User: My target is an HPt domain-containing protein from the Terrabacteria group, possibly just one domain of it.

Target: MDRSYLEGNGVDVNAGLELLGDMDMYNETMGDFLEEINEKLPKLVEYKNNNDMPNYAIIVHSIKSDSKYLGFTKLAELAYNHEMKSKANDTSYVNANYDELQKEIDRIIKIIKEYLG

Starting minibinder: GPEAVRFRRIELAPRDEYPDSPPVVKIQQDRRGVYSGRLLVGDLSIPLEEVLAAAGVAPAEADVRAIERAAREFLERL

Co-folded model of the target and the binder:
């Protein structure tokens, strides 16, 4: 798939290129995100279910940073809100809003898989 | 055959406040063997050229070990 597919799905490719320098590095970093999210998601669910807000905050911080590098603007915003709320030990917010975060992560994973083929 | 781009990812010591989010150097090597890339830390993305210049390392002579050392030194100043 080409970059117009990403842009059509709300990915800010230009913001990602500004941070990563060129399209080859961008595509490599897309692959890294896909690999890393497979390990982060089970931990994130575990920490949410156990109300382990300090460790939850660590994971969403990393998702936020990775999302910014790739131009996943909506995921970065959701992850930022979850980071701030978990750092404040706001388990009510995290539990009430987790499904929206999970849906956006799943949407991004699907986009990356289709884009990379 | 065609020349391949070589990618290298160098993870550095994690910061105390985000142990699972270590700074990372992402580099690629051109057909002449010269590295380019970025140092990624938190919300910052710093061109490799700036990292090497701060360490006094010429880009054409930088190998992976020199890049890693330069990045560590750069992070100490942040």
């Amino acid at each position: 798939m080409d970059r117009s597919y990403l842009e059509g799905n709300g990915v800010d490719v230009n913001a990602g290129l500004e941070l990563l320098g060129d399209m080859d590095m961008y595509n490599e970093t897309m692959g890294d995100f896909l690999e890393e999210i497979n390990e982060k998601l089970p931990k994130l669910v575990e920490y949410k279910n156990n109300n382990d807000m300090p460790n939850y905050a660590i994971i969403v911080h990393s998702i936020k940073s990775d999302s910014k590098y790739l131009g996943f603007t909506k995921l970065a915003e959701l992850a930022y809100n979850h980071e701030m709320k978990s750092k404040a030990n706001d388990t009510s917010y995290v539990n009430a809003n987790y499904d929206e975060l999970q849906k956006e992560i799943d949407r991004i994973i699907k986009i990356i898989k289709e884009y990379l083929g | 055959g065609p020349e391949a781009v070589r990618f290298r990812r160098i993870e550095l010591a994690p910061r105390d406040e985000y142990p699972d989010s270590p700074p990372v150097v992402k580099i690629q090597q051109d057909r002449r063997g010269v590295y380019s890339g970025r140092l990624l830390v938190g919300d910052l993305s710093i061109p490799l050229e700036e990292v090497l210049a701060a360490a006094g390392v010429a880009p054409a002579e930088a190998d992976v070990r020199a890049i890693e050392r330069a990045a560590r030194e750069f992070l100490e100043r942040l």

Where do they meet?

Advisor: At a mostly helical site on the target, with hydrophobic L19, L20, M25 and Y69, acidic D22, D24, E28, D32 and E36, and polar H61 and S62. Every structure and binding outcome here is a computational prediction, not a measurement.

User: Binder F7 rests on target D24, M25 and E28, I27 grazes target M25, and R38 contacts target L19 and L20, hydrogen-bonding to L19's backbone. How would you describe the impact of F7L, I27V and R38N?

Advisor: Negative, most likely. The variant cannot be placed reliably, and no single change can be blamed.

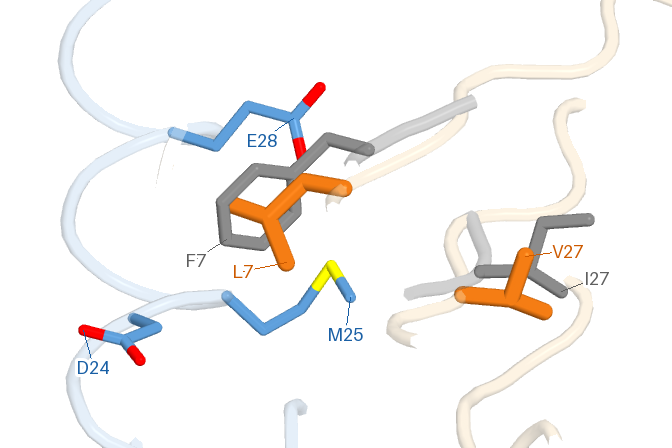
F7L and I27V near target D24, M25 and E28, with old side chains gray, new ones orange and target residues blue. Each close-up shows one of several predicted models, with close polar atoms joined by dashes; some don't hold up in repeat predictions, and the text doesn't count them.

User: If the binder carried only R38H, replacing that arginine beside target L19 and L20, would binding get stronger?

Advisor: No, it is predicted to weaken instead. The pose is uncertain, but histidine may be too short to keep the hydrogen bond.

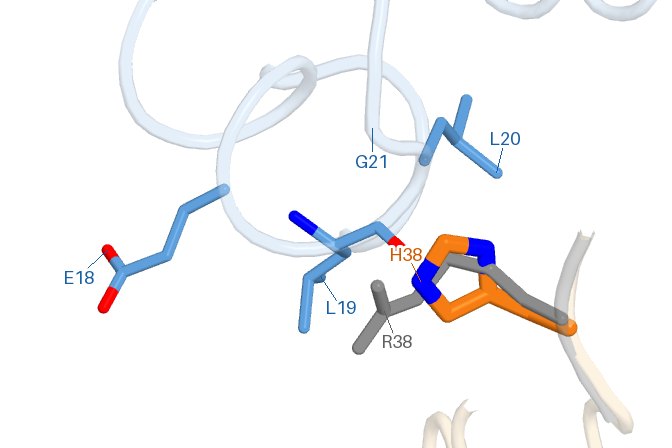
R38H near target L19, L20 and G21.

User: Binder V41's backbone hydrogen-bonds to target Y69. How would binding shift with V41T, plus F7N and I27P beside target M25?

Advisor: It would likely weaken sharply. No dependable pose emerges. Proline may disrupt the strand, though its effect is not isolated.

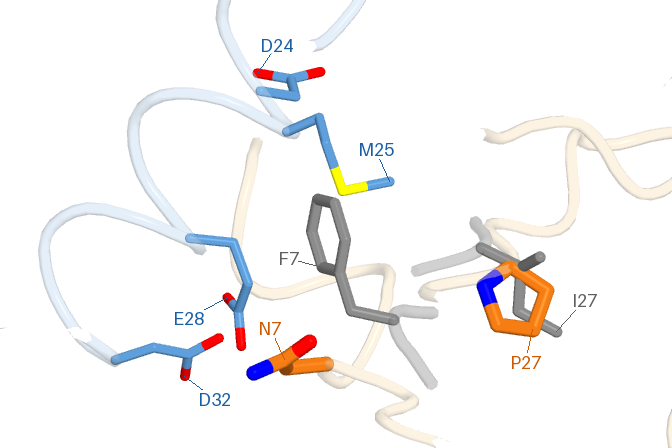
F7N and I27P overlaid on the incumbent's pose, near target D24, M25 and E28.

User: Binder R9 forms salt bridges with target D32 and E36, while K26 pairs with target D32, hydrogen-bonds to T29 and touches M25. Any penalty from R9Y, K26M and R38M?

Advisor: Yes, a large predicted penalty. The new contacts are unresolved, but removing positive charges that face acids is a plausible cause.

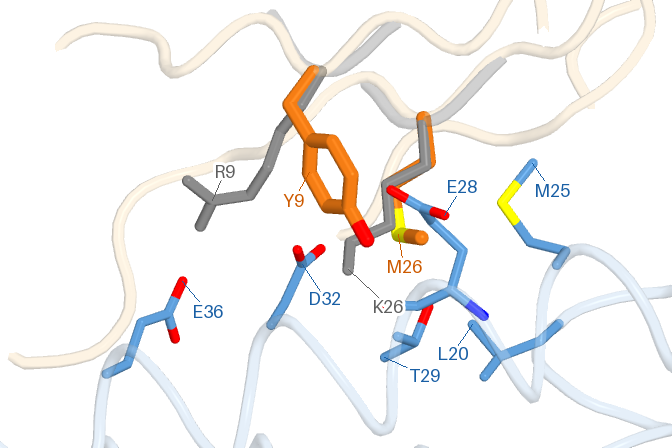
R9Y and K26M overlaid on the incumbent's pose, near target T29, D32 and E36.

User: At those same positions, would swapping the incumbent for the R9K, K26R and R38H variant improve our hit?

Advisor: Yes, a predicted improvement, and it becomes the incumbent. K9 pairs with target E36, R26 pairs with target D32 and lies against M25 and T29, and H38 touches target L20. Since R38H alone fares worse, one or both charge-preserving changes probably compensate.

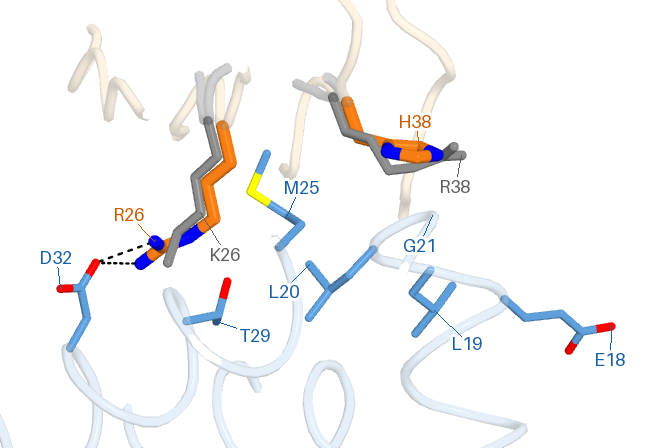
K26R and R38H near target L20, M25, T29 and D32.

User: What is the impact of V41Y alone, where the binder's backbone bonds to target Y69?

Advisor: Strongly negative, most likely. No clear placement emerges, and the old backbone contact does not explain why.

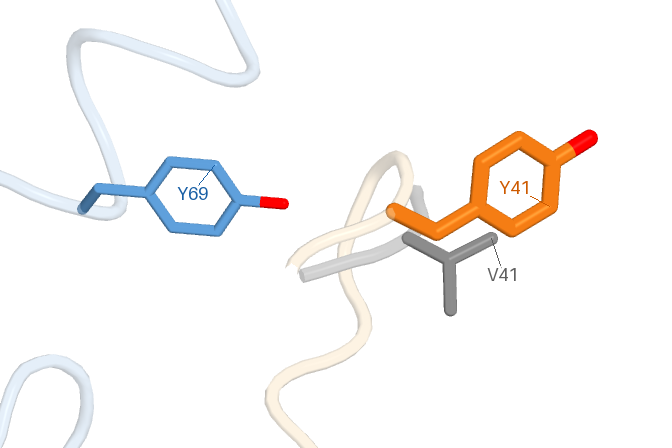
V41Y beside target Y69.

User: Binder Q28 hydrogen-bonds to target D22 and leans on M25, which binder I27 grazes. With I27M and Q28K, would binding get stronger?

Advisor: Yes, it is predicted to strengthen, and both carry forward. K28 forms salt bridges with target D22 and D24 and still touches M25, while M27 remains peripheral. Binder R26 trades packing against target M25 for D32, and binder Y18 loses a hydrogen bond to target E83. The added charge pairing may explain the gain, though neither change is tested alone.

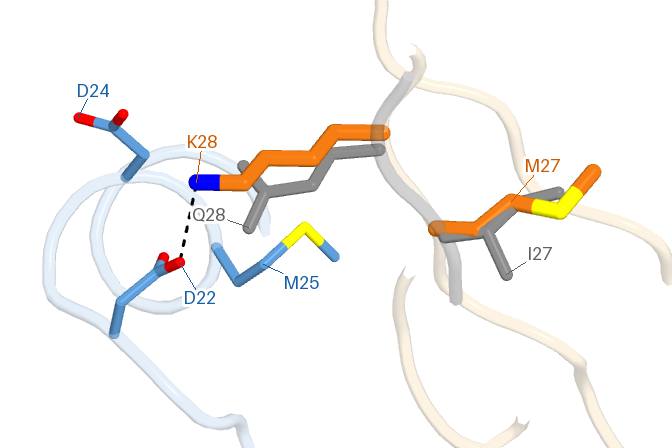
Q28K and I27M near target D22, D24 and M25.

User: Binder R8 has no lasting target contact, while the V41 and G42 backbones bond to target Y69. How would binding shift with R8A, V41Y and G42D?

Advisor: It would probably strengthen, and all three are kept. A8 makes no steady contact, and Y41 retains the backbone bond. D42 hydrogen-bonds to target H61 and, through its backbone, to S65 and Y69. V41Y fares badly alone, so its effect apparently depends on the surrounding sequence.

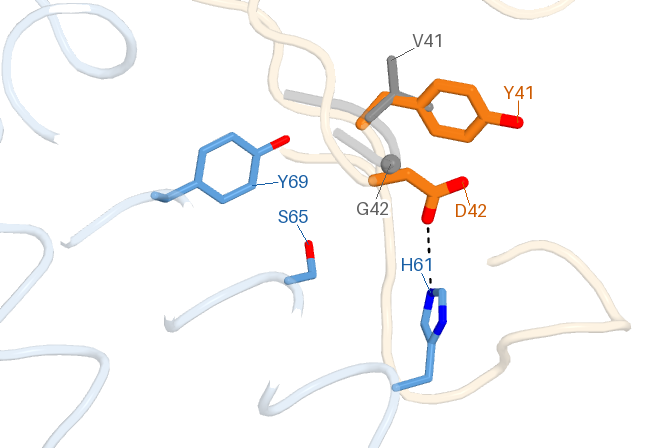
G42D and V41Y near target H61, S65 and Y69.

User: Any penalty from D42I, replacing that partner of target H61, S65 and Y69?

Advisor: Yes, a large one is predicted, with no trustworthy pose. Branched, nonpolar isoleucine may suit this loop less well than glycine or aspartate.

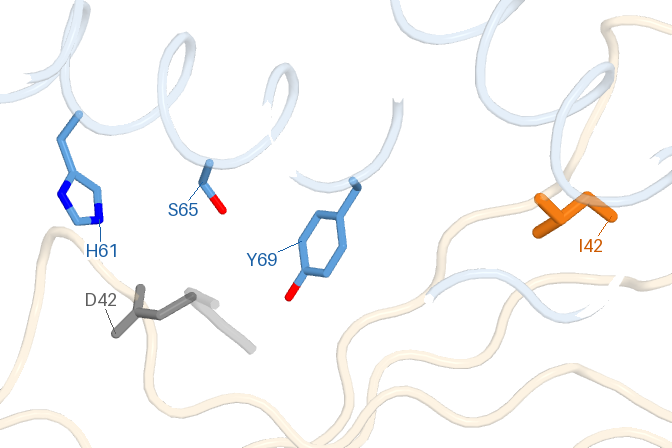
D42I overlaid on the incumbent's pose, near target H61, S65 and Y69.

User: Binder Y18 touches target H61 and hydrogen-bonds to K87, R26 meets target T29 and D32, and F7 covers target D24, M25 and E28. Would switching to F7L, Y18F and R26Y improve our hit?

Advisor: No, a major predicted setback. L7 only brushes its patch, and F18 keeps target H61 but loses K87. Y26 lies across target M25, E28, T29 and D32, with a hydrogen bond replacing the salt bridge. Any of these losses could matter.

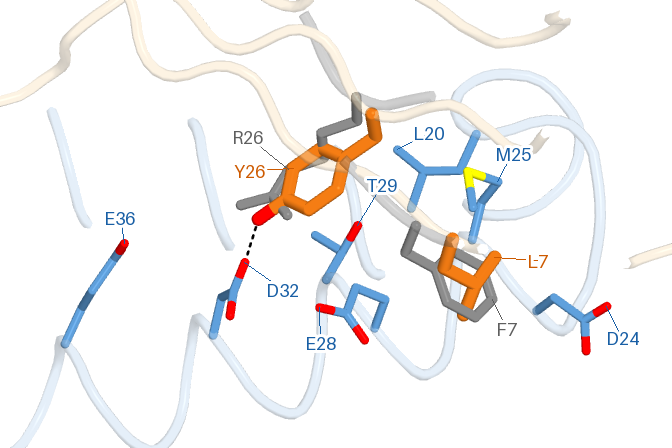
R26Y and F7L near target M25, E28, T29 and D32.

User: Binder L40 nestles against target L20 and Y69, and R26 pairs with target D32. How would you describe the impact of R26H and L40F?

Advisor: Very negative, most likely. The geometry is uncertain, but mostly neutral histidine may forfeit the salt bridge, and phenylalanine may crowd its neighbors.

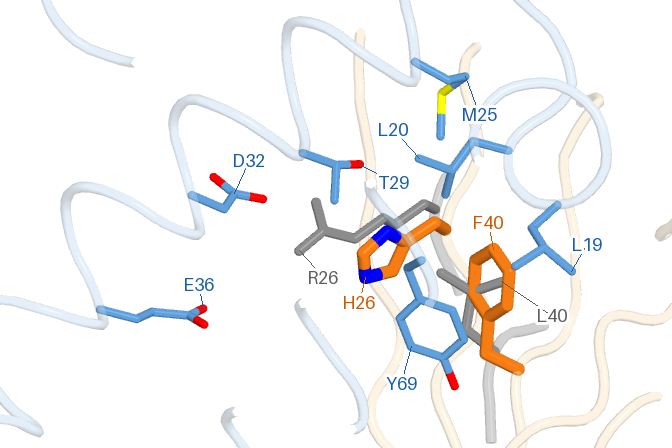
R26H and L40F near target L20, D32 and Y69.

User: Binder S45 touches target L19 and hydrogen-bonds to its backbone, while D42 bonds to target H61, S65 and Y69. With D42E and S45F, would binding get stronger?

Advisor: No, it is expected to weaken greatly. The binder finds no convincing position; perhaps the larger side chains spoil close hydrogen bonds.

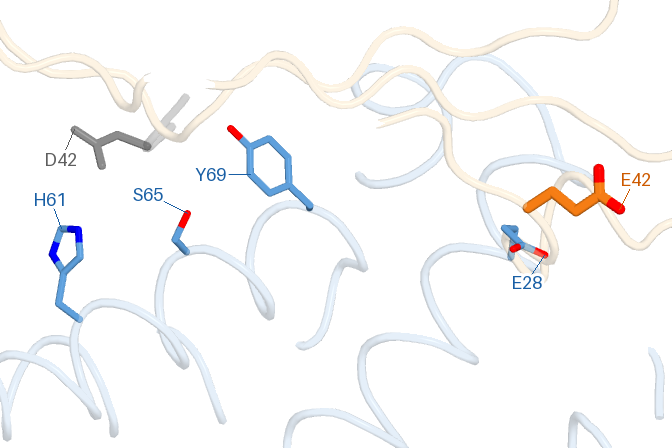
D42E overlaid on the incumbent's pose, near target H61, S65 and Y69.

User: Binder R26 and K28 pair with target D32 and D22, and H38 skims target L19 through G21. How would binding shift with R26H, K28P and H38Q?

Advisor: It would likely weaken severely, and the pose is unresolved. Lost charges and a proline within a strand are both suspects.

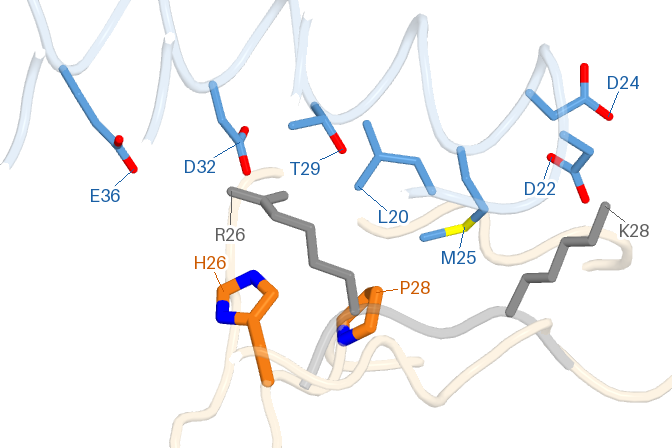
R26H and K28P overlaid on the incumbent's pose, near target D22, D24 and D32.

User: Binder L44's backbone hydrogen-bonds to target Y69. Any penalty from L44G?

Advisor: None; it's a predicted bonus, giving a new incumbent. G44 keeps that bond. Binder D43 gains a hydrogen bond to target S65 and a backbone bond to Y69, while binder D42 loses its backbone bonds to both. Glycine's flexibility may let the adjoining loop settle more comfortably.

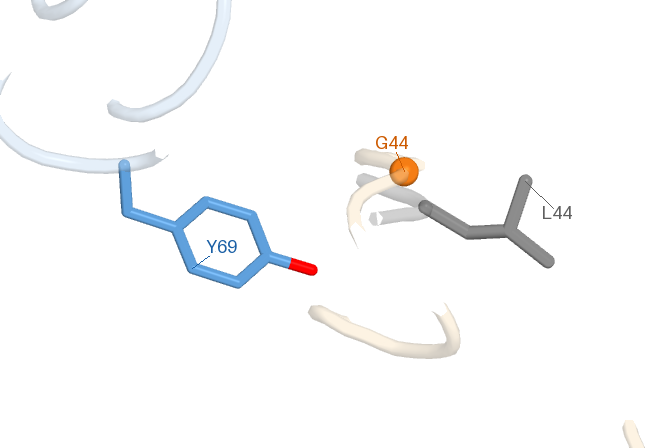
L44G beside target Y69.

User: Binder S21 lightly contacts target H61 and S62. Would swapping the incumbent for the S21H variant improve our hit?

Advisor: No, a large computed setback, although H21 rests on target S62 and hydrogen-bonds to D66. Binder D42 gains bonds to target H61, S65 and Y69, while binder D43 loses its backbone bond to Y69. That rearrangement may outweigh the added contacts.

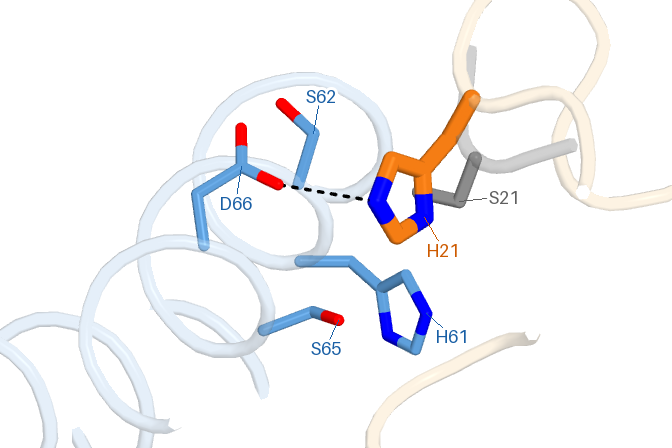
S21H near target H61, S62 and D66.

User: Binder K9 now pairs with target D32 and E36, while F7 and S21 sit as before. What is the impact of F7M, K9R and S21Q?

Advisor: Strongly negative, most likely. M7 keeps the same partners, R9 scarcely reaches the two acids, and Q21 meets target S65. The backbone bond to target Y69 again passes from binder D43 to D42. That shift or the lost salt bridges could be responsible.

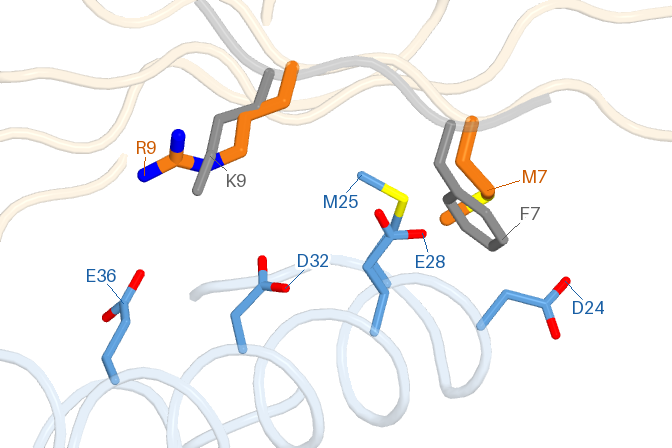
F7M and K9R near target M25, E28, D32 and E36.

User: Binder Y18 meets target H61 and K87, K28 pairs with target D22 and D24, and H38 skims target L19 through G21. With Y18N, K28N and H38N, would binding get stronger?

Advisor: No, it is predicted to weaken greatly. N18 loses steady contact, N28 keeps only target M25, and N38 stays marginal. The binder shifts: P19 and D20 leave target I58 and F7 leaves target D24, though D20's backbone gains a bond to target H61. Losing both ring and charge may unseat it.

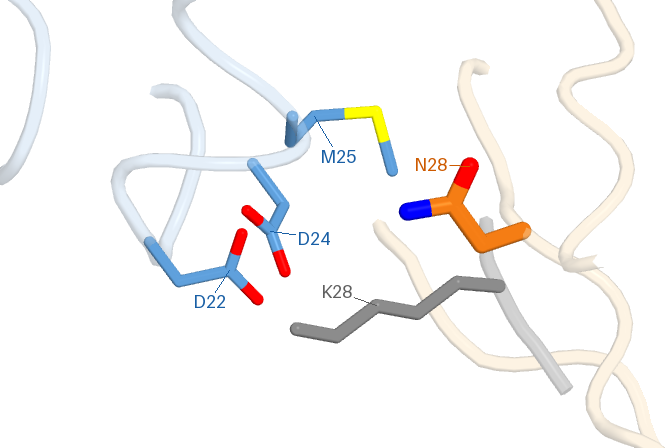
K28N near target D22, D24 and M25.

User: Binder R6 has no stable target contact, K9 pairs with target D32 and E36, and Y41's backbone bonds to target Y69. Any penalty from R6L, K9R and Y41H?

Advisor: Yes, a heavy predicted penalty. L6 remains uninvolved, R9 and H41 keep those bonds, and binder H38 settles against target L20, so the contacts do not explain it.

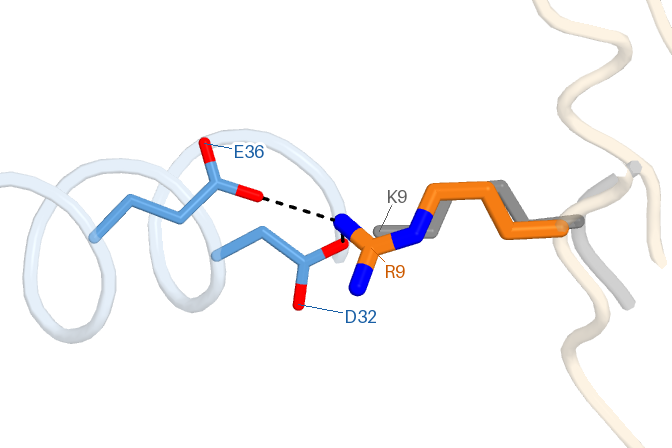
K9R near target D32 and E36.

User: Which design is best overall?

Advisor: The one carrying R8A, R9K, K26R, I27M, Q28K, R38H, V41Y, G42D and L44G. It is predicted to bind far better than the start, with a confidently modelled interface.

Final sequence: GPEAVRFAKIELAPRDEYPDSPPVVRMKQDRRGVYSGHLLYDDGSIPLEEVLAAAGVAPAEADVRAIERAAREFLERL

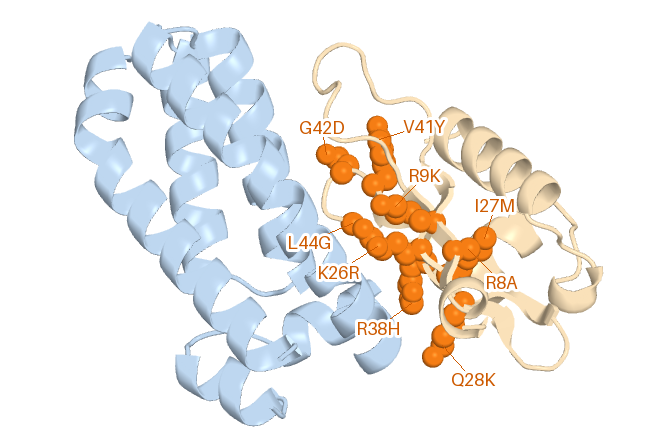
The final complex, with the target pale blue, the binder pale orange and side chains that differ from the start as orange spheres.

User: What does this target want from a binder?

Advisor: The predictions favor positive side chains facing its acids: binder K9 and R26 toward target D32, K9 also toward E36, and binder K28 toward target D22 and D24. They favor aromatic F7 over target D24, M25 and E28, Y18 against target H61 and K87, aliphatic L40 against target L20 and Y69, and small, polar S45 beside target L19. Most of these preferences are inferred from grouped changes.

Along binder positions 41 to 44, they favor backbone bonds to target Y69, aspartate at 42, acidic D43 facing target K64 and K68, and glycine at 44. They argue against isoleucine at binder position 42 and histidine at 21 and, less directly, against strand prolines or neutral replacements for the salt-bridging residues.